Q: The target is a redoxin domain-containing protein from Flavobacterium profundi, and the binder is a nanobody, numbered sequentially rather than by an antibody scheme.

Target: MHSKMKNNFILVFLLCNFCWSQNFDEGTGLSKLNVGDTIPEFKFTNLEGHLINSTEYSGKYIYINFFATWCEPCIREMKLIEKDIWEIHKSNSNFIILSFGREDTDDDIKKFINQRKFTFPIFPDKDRTIYNLFAVSFIPRNYIINPEGIIIYSEGGFYKEEFEKMKEKLNLLLSK

Starting nanobody: EVQLVESGGGLVQAGGSLRLSCVASGIILQKHMMAWYRQPPGNERDWVATIMLEQTYYADSVKGRFTVSRDNAKNTLYLQMNSLEPEDTATYYCWDDENNIWGQGTLVTVSS

Modelled complex:
Amino acid sequence: MHSKMKNNFILVFLLCNFCWSQNFDEGTGLSKLNVGDTIPEFKFTNLEGHLINSTEYSGKYIYINFFATWCEPCIREMKLIEKDIWEIHKSNSNFIILSFGREDTDDDIKKFINQRKFTFPIFPDKDRTIYNLFAVSFIPRNYIINPEGIIIYSEGGFYKEEFEKMKEKLNLLLSK
Amino acid sequence: EVQLVESGGGLVQAGGSLRLSCVASGIILQKHMMAWYRQPPGNERDWVATIMLEQTYYADSVKGRFTVSRDNAKNTLYLQMNSLEPEDTATYYCWDDENNIWGQGTLVTVSS
């Protein structure tokens, strides 16, 4: 080994600072979990006071949605989730939607469900305990988790074209 | 300490334009979901617009007339308001979702 190879190796490493730019989500600090990551086990309480462990959904495709009851862009997206995802797939035993209202109380969620008439599962995340596993800021956020617990889709905000692409992929995955 | 300070409000005639500013200290605005709300006289606060990274969202009542934007170098959020109507009269607030912090508000009055 010669000093020239060490210098070239150092120069390549410095130029690979653009490899760092390939991880914009980590560099921005807005996402804690990304596509390819395994979700941690988490627990939450439904509106009836029952404790649910996320591992109860192991082996399913899980659509995780983060919103807040005051968030109009989130609500516009949730109307499409109800119509174009849940209504189509709600009878598939290998699929579930889990929607969490960031900083919403039990009462906020109860009122929201009564007002908006969404039929997919919606839960309070009063203390941000669930949300904080996934992200620092931004709603809406959507994740699709495969049966092995790996994130295969992650999107912040609502883009109709990205929603349609995600919907098409999800339909293919769930048709098997 | 996180602070948000709005400015740029005032009296404007219907059809006119106005730009509001919200200067932030104690946070990096670019990393936060930021919003504009407004409170018409005698009414509750209504959502106006939201910005997060490069994504923007608008209430139906202002879509096409208002533009939310950010200047990262100045750590400042803007609301450009065009084609103003008397119904746009309100105190306008900026809001930082991450800290649940509001500015003091700036009054916009649109005369007919």

What is the site like?

A: It combines target helix residues E72, P73 and R76, the hydrophobic loop residues W70, F138 and I139, a stretch from G156 to Y159, and the charged R102, E103 and R128. All structures and binding effects here are computed, and none has been tested experimentally.

Q: The binder's D97, in CDR3, forms a salt bridge with target R102. What does D97->K do?

A: The predicted effect is negative. The variant has no reliable pose, perhaps because a long, positive side chain sits badly beside R102.

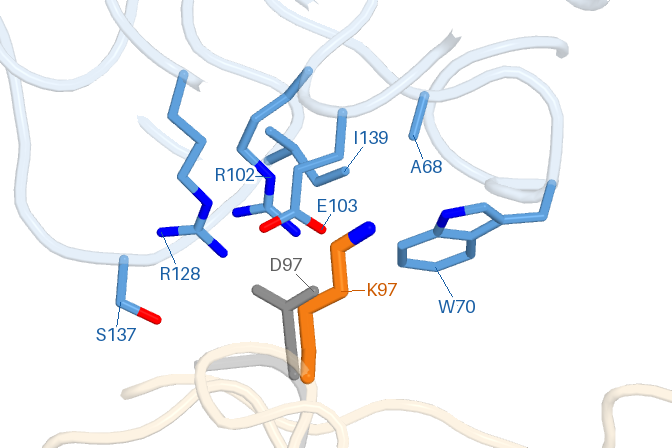
D97->K overlaid on the earlier pose near target W70 and R102, with the old side chain gray, the new one orange and target residues blue. Throughout, dashed lines are the polar contacts of just the one model drawn; a bond that most other predictions lack is treated as absent in the text.

Q: In CDR2, Y57 rests against target P73, G157 and F158 and hydrogen-bonds to the F158 backbone. What about Y57->D?

A: It is predicted to be deleterious, and the nanobody's placement becomes uncertain. A small, charged group probably cannot replace the ring's packing.

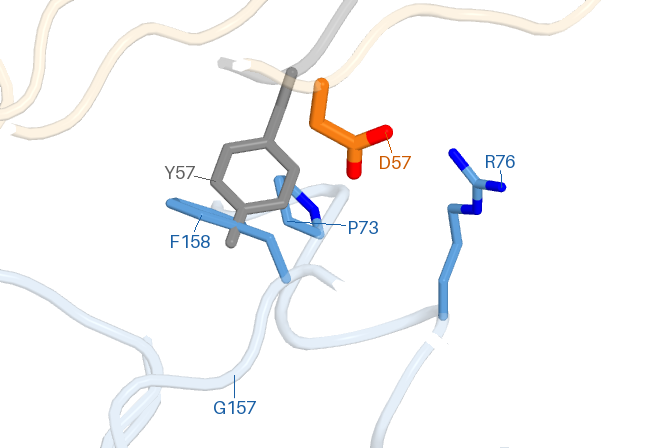
Y57->D with target P73, R76, G157 and F158.

Q: And L53->G, where the CDR2 leucine contacts target L30 and F138?

A: This mutation has a negative predicted effect. No clear pose emerges; glycine removes a hydrophobic side chain and may also loosen the loop.

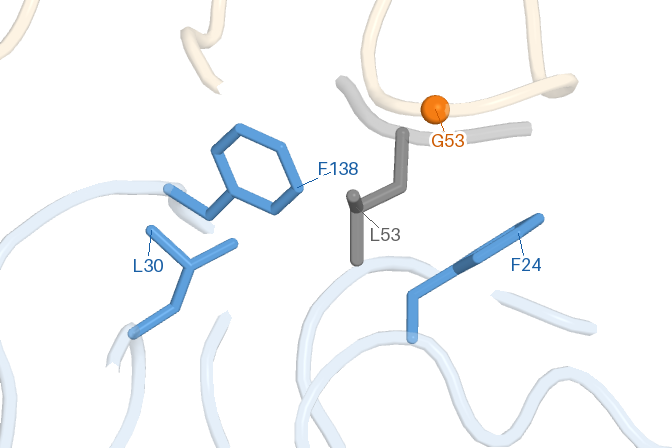
L53->G with target F24, L30 and F138.

Q: Its neighbor M52 lies against target F138 and I139. How does M52->L fare?

A: The prediction is deleterious, with no dependable pose. Leucine is still hydrophobic, but its branched shape may fit less well than flexible methionine.

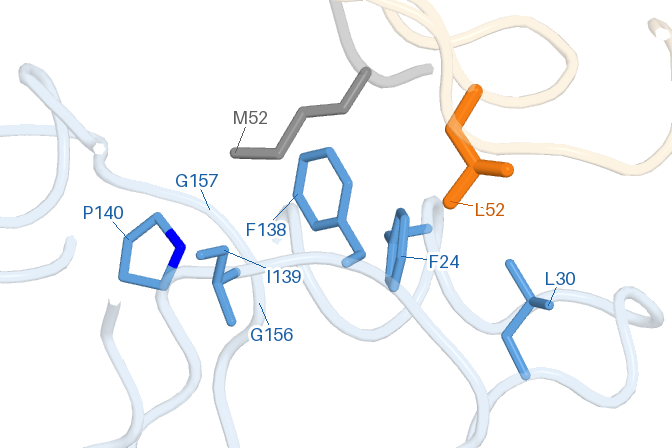
M52->L near target F24, F138, I139 and G157.

Q: What if Y57->N puts an uncharged amide where the ring meets target P73, G157 and F158?

A: The predicted effect is negative, and the pose is unresolved. Since both asparagine and aspartate do worse, losing the ring is a likelier cause than charge alone.

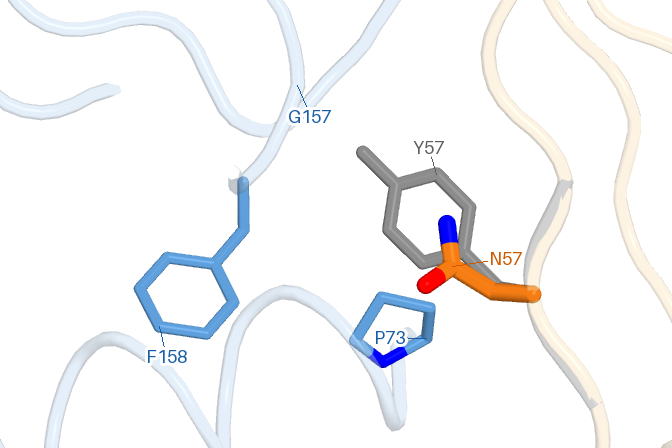
Y57->N overlaid on the earlier pose, with target P73, G157 and F158.

Q: What about M52->W, at the contact with target F138 and I139?

A: That is predicted to be deleterious, so the starting design remains the best so far. No convincing pose is found, possibly because tryptophan is too bulky and rigid here.

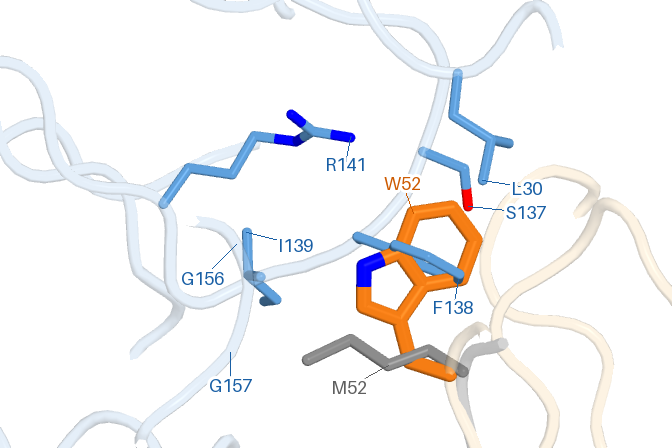
M52->W overlaid on the earlier pose, near target F138, I139 and G157.

Q: M33, in CDR1, also touches target F138 and I139. What happens with M33->Q?

A: The predicted effect is strongly positive, and this variant becomes the best design so far. Q33 keeps the F138 contact and hydrogen-bonds to the I139 backbone. Glutamine has about methionine's reach, and its amide probably satisfies a polar backbone group amid hydrophobic side chains.

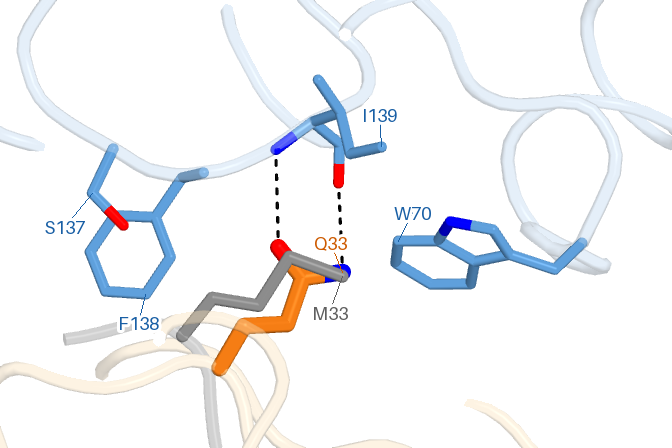
M33->Q with target W70, S137, F138 and I139.

Q: With Q33 carried forward, what does Y58->R do? This CDR2 tyrosine hydrogen-bonds to target R76 through its own backbone.

A: It is predicted to be deleterious. The backbone bond survives, and binder M52 and Y57 gain contacts with target G156 and G157, respectively, so the contacts do not explain the result.

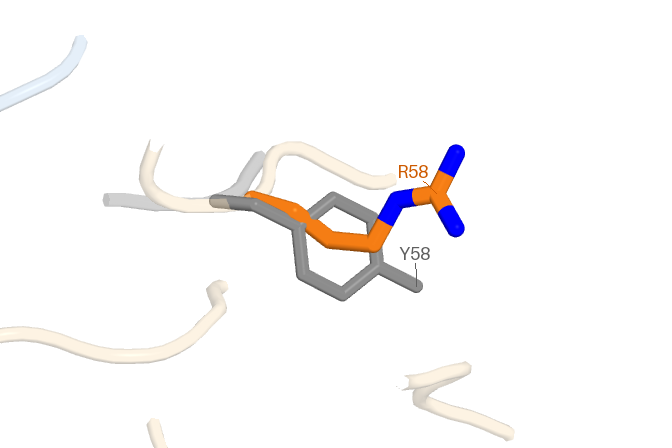
Y58->R, with no target residue close enough to be drawn.

Q: In the best design so far, Y57 touches target P73 and F158 and bonds to the latter's backbone. What about Y57->F?

A: The mutation is predicted to be neutral and is not kept. F57 retains P73 but loses both interactions with F158, while binder Q55 gains contact with target G157. The ring appears to matter more than its hydroxyl.

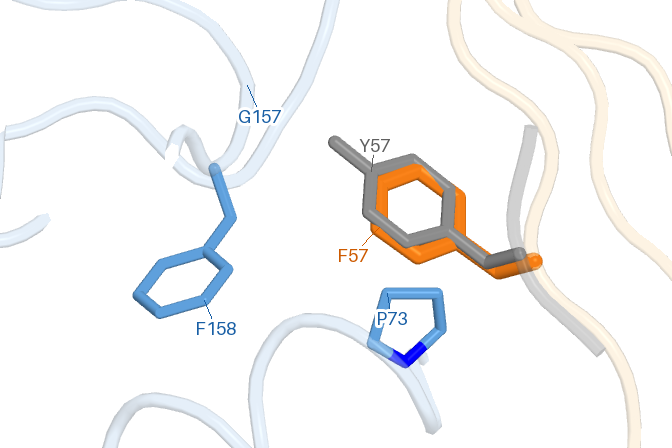
Y57->F with target P73, G157 and F158.

Q: T50, in CDR2, only grazes target P73. How does T50->V turn out?

A: Its predicted effect is strongly negative, and the variant cannot be placed reliably. So slight a contact does not explain this. Valine is nearly the same size, which suggests a role for threonine's hydroxyl.

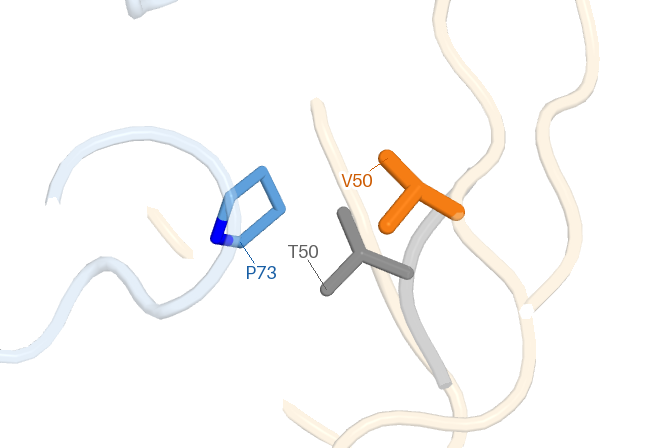
T50->V beside target P73.

Q: And Q33->R, replacing the glutamine that contacts target F138 and the I139 backbone?

A: That is predicted to be highly deleterious. There is no trustworthy pose; arginine is probably too long, or too costly to bury, where glutamine fits.

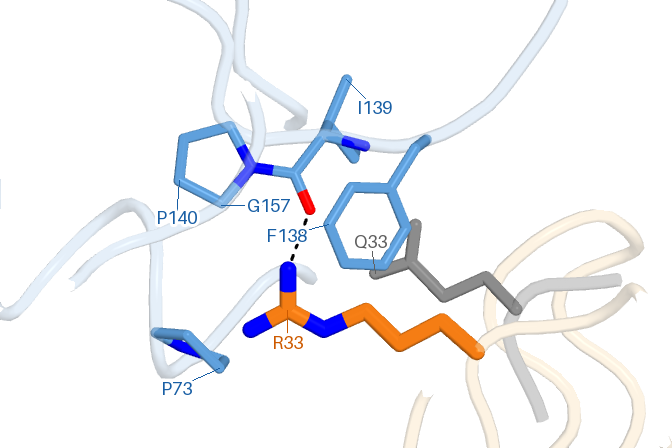
Q33->R near target P73, F138 and I139.

Q: N100, in CDR3, has no consistent target contact. What does N100->K bring?

A: It is predicted to be beneficial, so K100 joins Q33 in the best design so far. The lysine forms a salt bridge with target E103. That apparently outweighs both its closeness to the target's positive R102 and the loss of binder W95's contact with target W70.

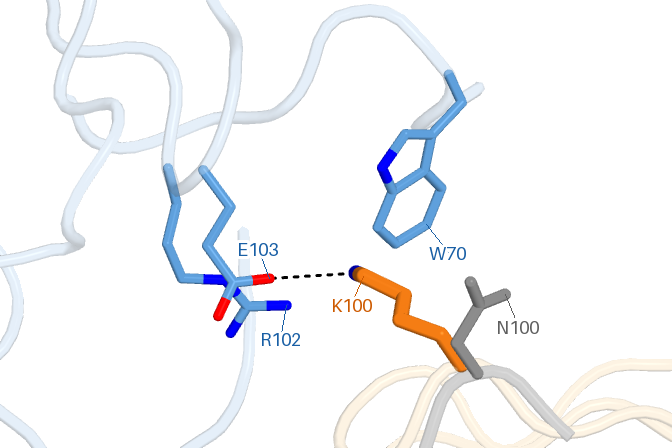
N100->K with target W70, R102 and E103.

Q: In the same loop, E98 now forms salt bridges with target R102 and R128 and a hydrogen bond with S137. What about E98->I?

A: The predicted effect is negative and large, with no settled pose. Isoleucine's side chain can make none of those bonds, likely leaving two arginines without their acidic partner.

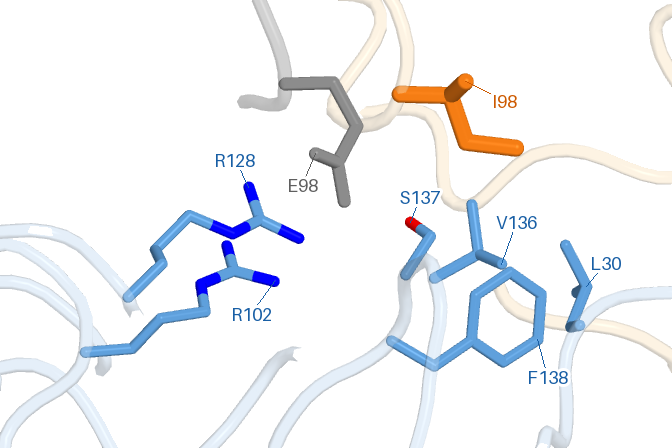
E98->I near target R102, R128 and S137.

Q: How does K100->L fare, given that the lysine pairs with target E103 but lies near R102?

A: It is predicted to be deleterious, and lysine stays. L100 leans against target W70, but this hydrophobic contact seems worth less than the salt bridge.

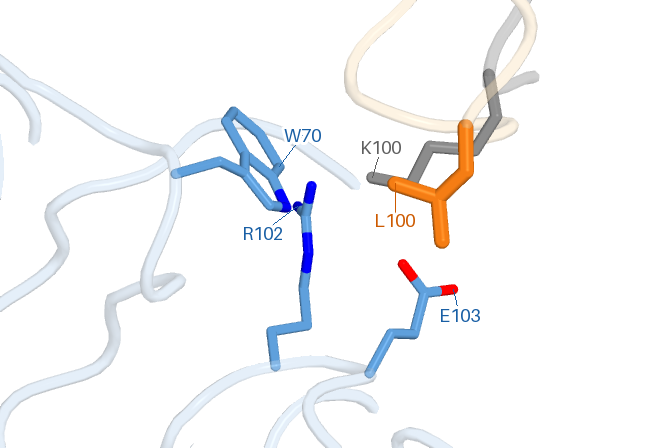
K100->L with target W70, R102 and E103.

Q: What does Y57->R do where the tyrosine meets target P73 and F158?

A: It has a strongly negative predicted effect and leaves the pose uncertain. A flexible, charged chain is presumably a poor substitute for an aromatic ring against proline.

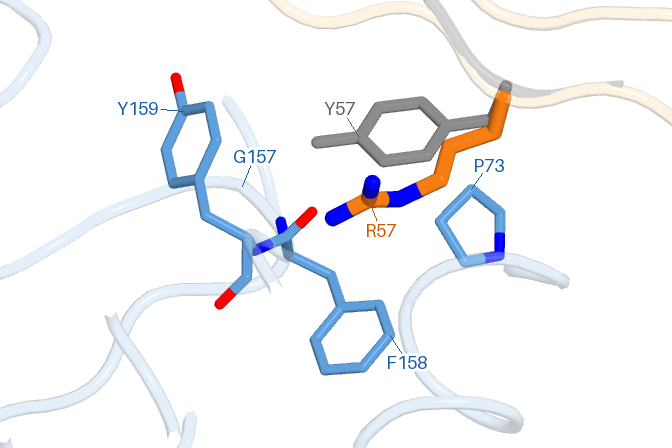
Y57->R overlaid on the earlier pose, near target P73, F158 and Y159.

Q: And Y58->F, at the residue whose backbone bonds to target R76?

A: The prediction is neutral, and tyrosine is retained. F58 makes the same backbone bond, so the hydroxyl looks dispensable, although the arginine variant suggests that the side chain still matters.

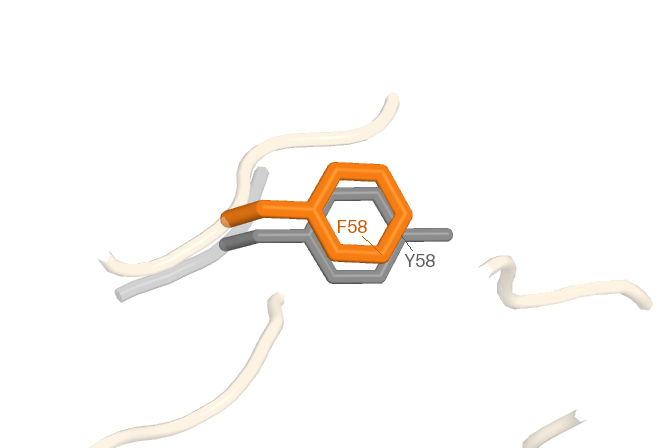
Y58->F, with no target residue near enough to show.

Q: T50 sits against target P73 in the best design so far. What about T50->H?

A: The predicted effect is negative. H50 contacts target W70 instead of P73. Taken with valine, this suggests that the position suits a side chain that is both small and polar.

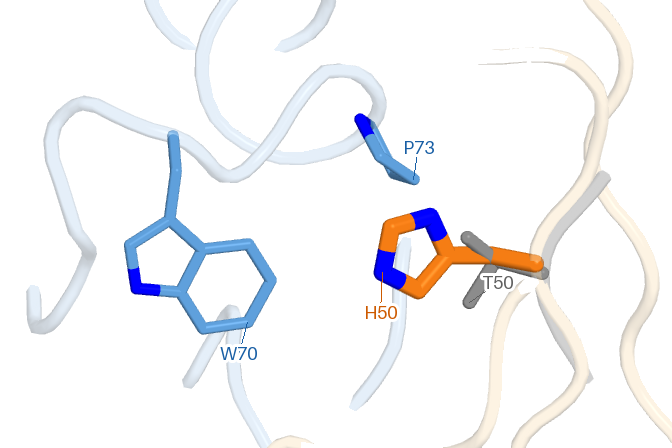
T50->H with target W70 and P73.

Q: D97 now touches target W70 as well as pairing with R102. What happens with D97->S?

A: It is predicted to be highly beneficial and is kept. S97 holds the W70 contact without the salt bridge. Binder W95 regains target W70 and binder Q55 hydrogen-bonds to the target's G156 backbone, while binder E98 loses its hydrogen bond to target S137. A small, uncharged residue may let the interface settle better, with E98 still pairing with R102. Lysine's earlier result here therefore probably reflects its bulk or charge more than the missing bridge.

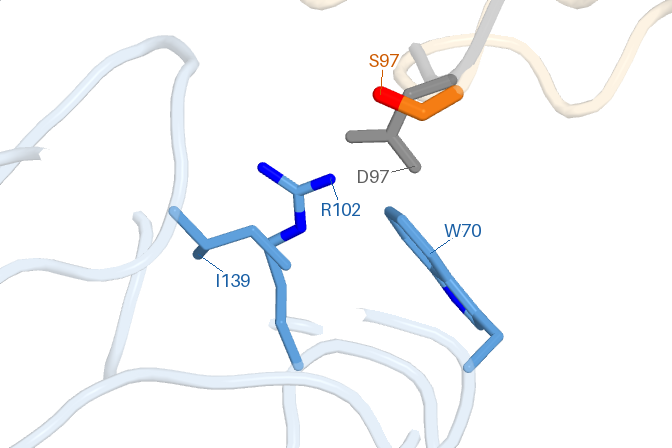
D97->S with target W70, R102 and I139.

Q: Which design is best overall?

A: The one combining M33->Q, N100->K and D97->S. Its interface is modeled with confidence, and the predicted effect relative to the start is strongly positive.

Final nanobody: EVQLVESGGGLVQAGGSLRLSCVASGIILQKHQMAWYRQPPGNERDWVATIMLEQTYYADSVKGRFTVSRDNAKNTLYLQMNSLEPEDTATYYCWDSENKIWGQGTLVTVSS

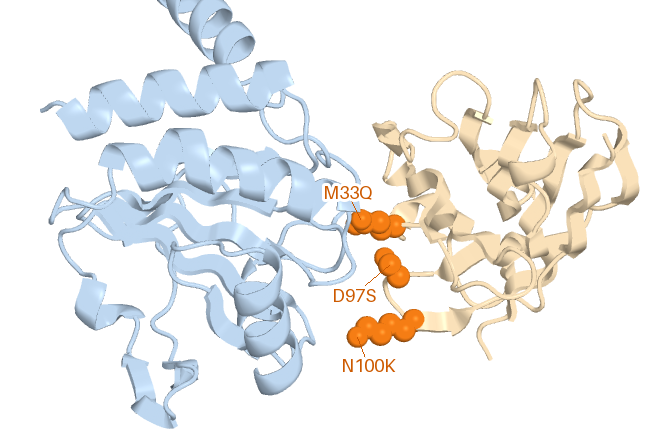
The whole final complex, with the target pale blue, the binder pale orange and the side chains that differ from the start as orange spheres.

Q: What does this target want from a binder?

A: Around target F138 and I139, the predictions favor hydrophobic packing from binder M52 and L53, with Q33 supplying an amide to the I139 backbone. Beside target P73, they favor an aromatic ring at binder position 57 and the small, polar T50; tyrosine or phenylalanine serves at 58. Binder W47, Q55, D60 and W95 also line the modeled interface, though no variant tests them.

At the charged patch, they favor acidic E98 facing target R102 and R128, basic K100 facing target E103, and small, uncharged S97 against target W70. They disfavor lysine at binder position 97, arginine at 33, 57 or 58, leucine or tryptophan at 52, glycine at 53, loss of the ring at 57, and hydrophobic replacements at 50, 98 or 100.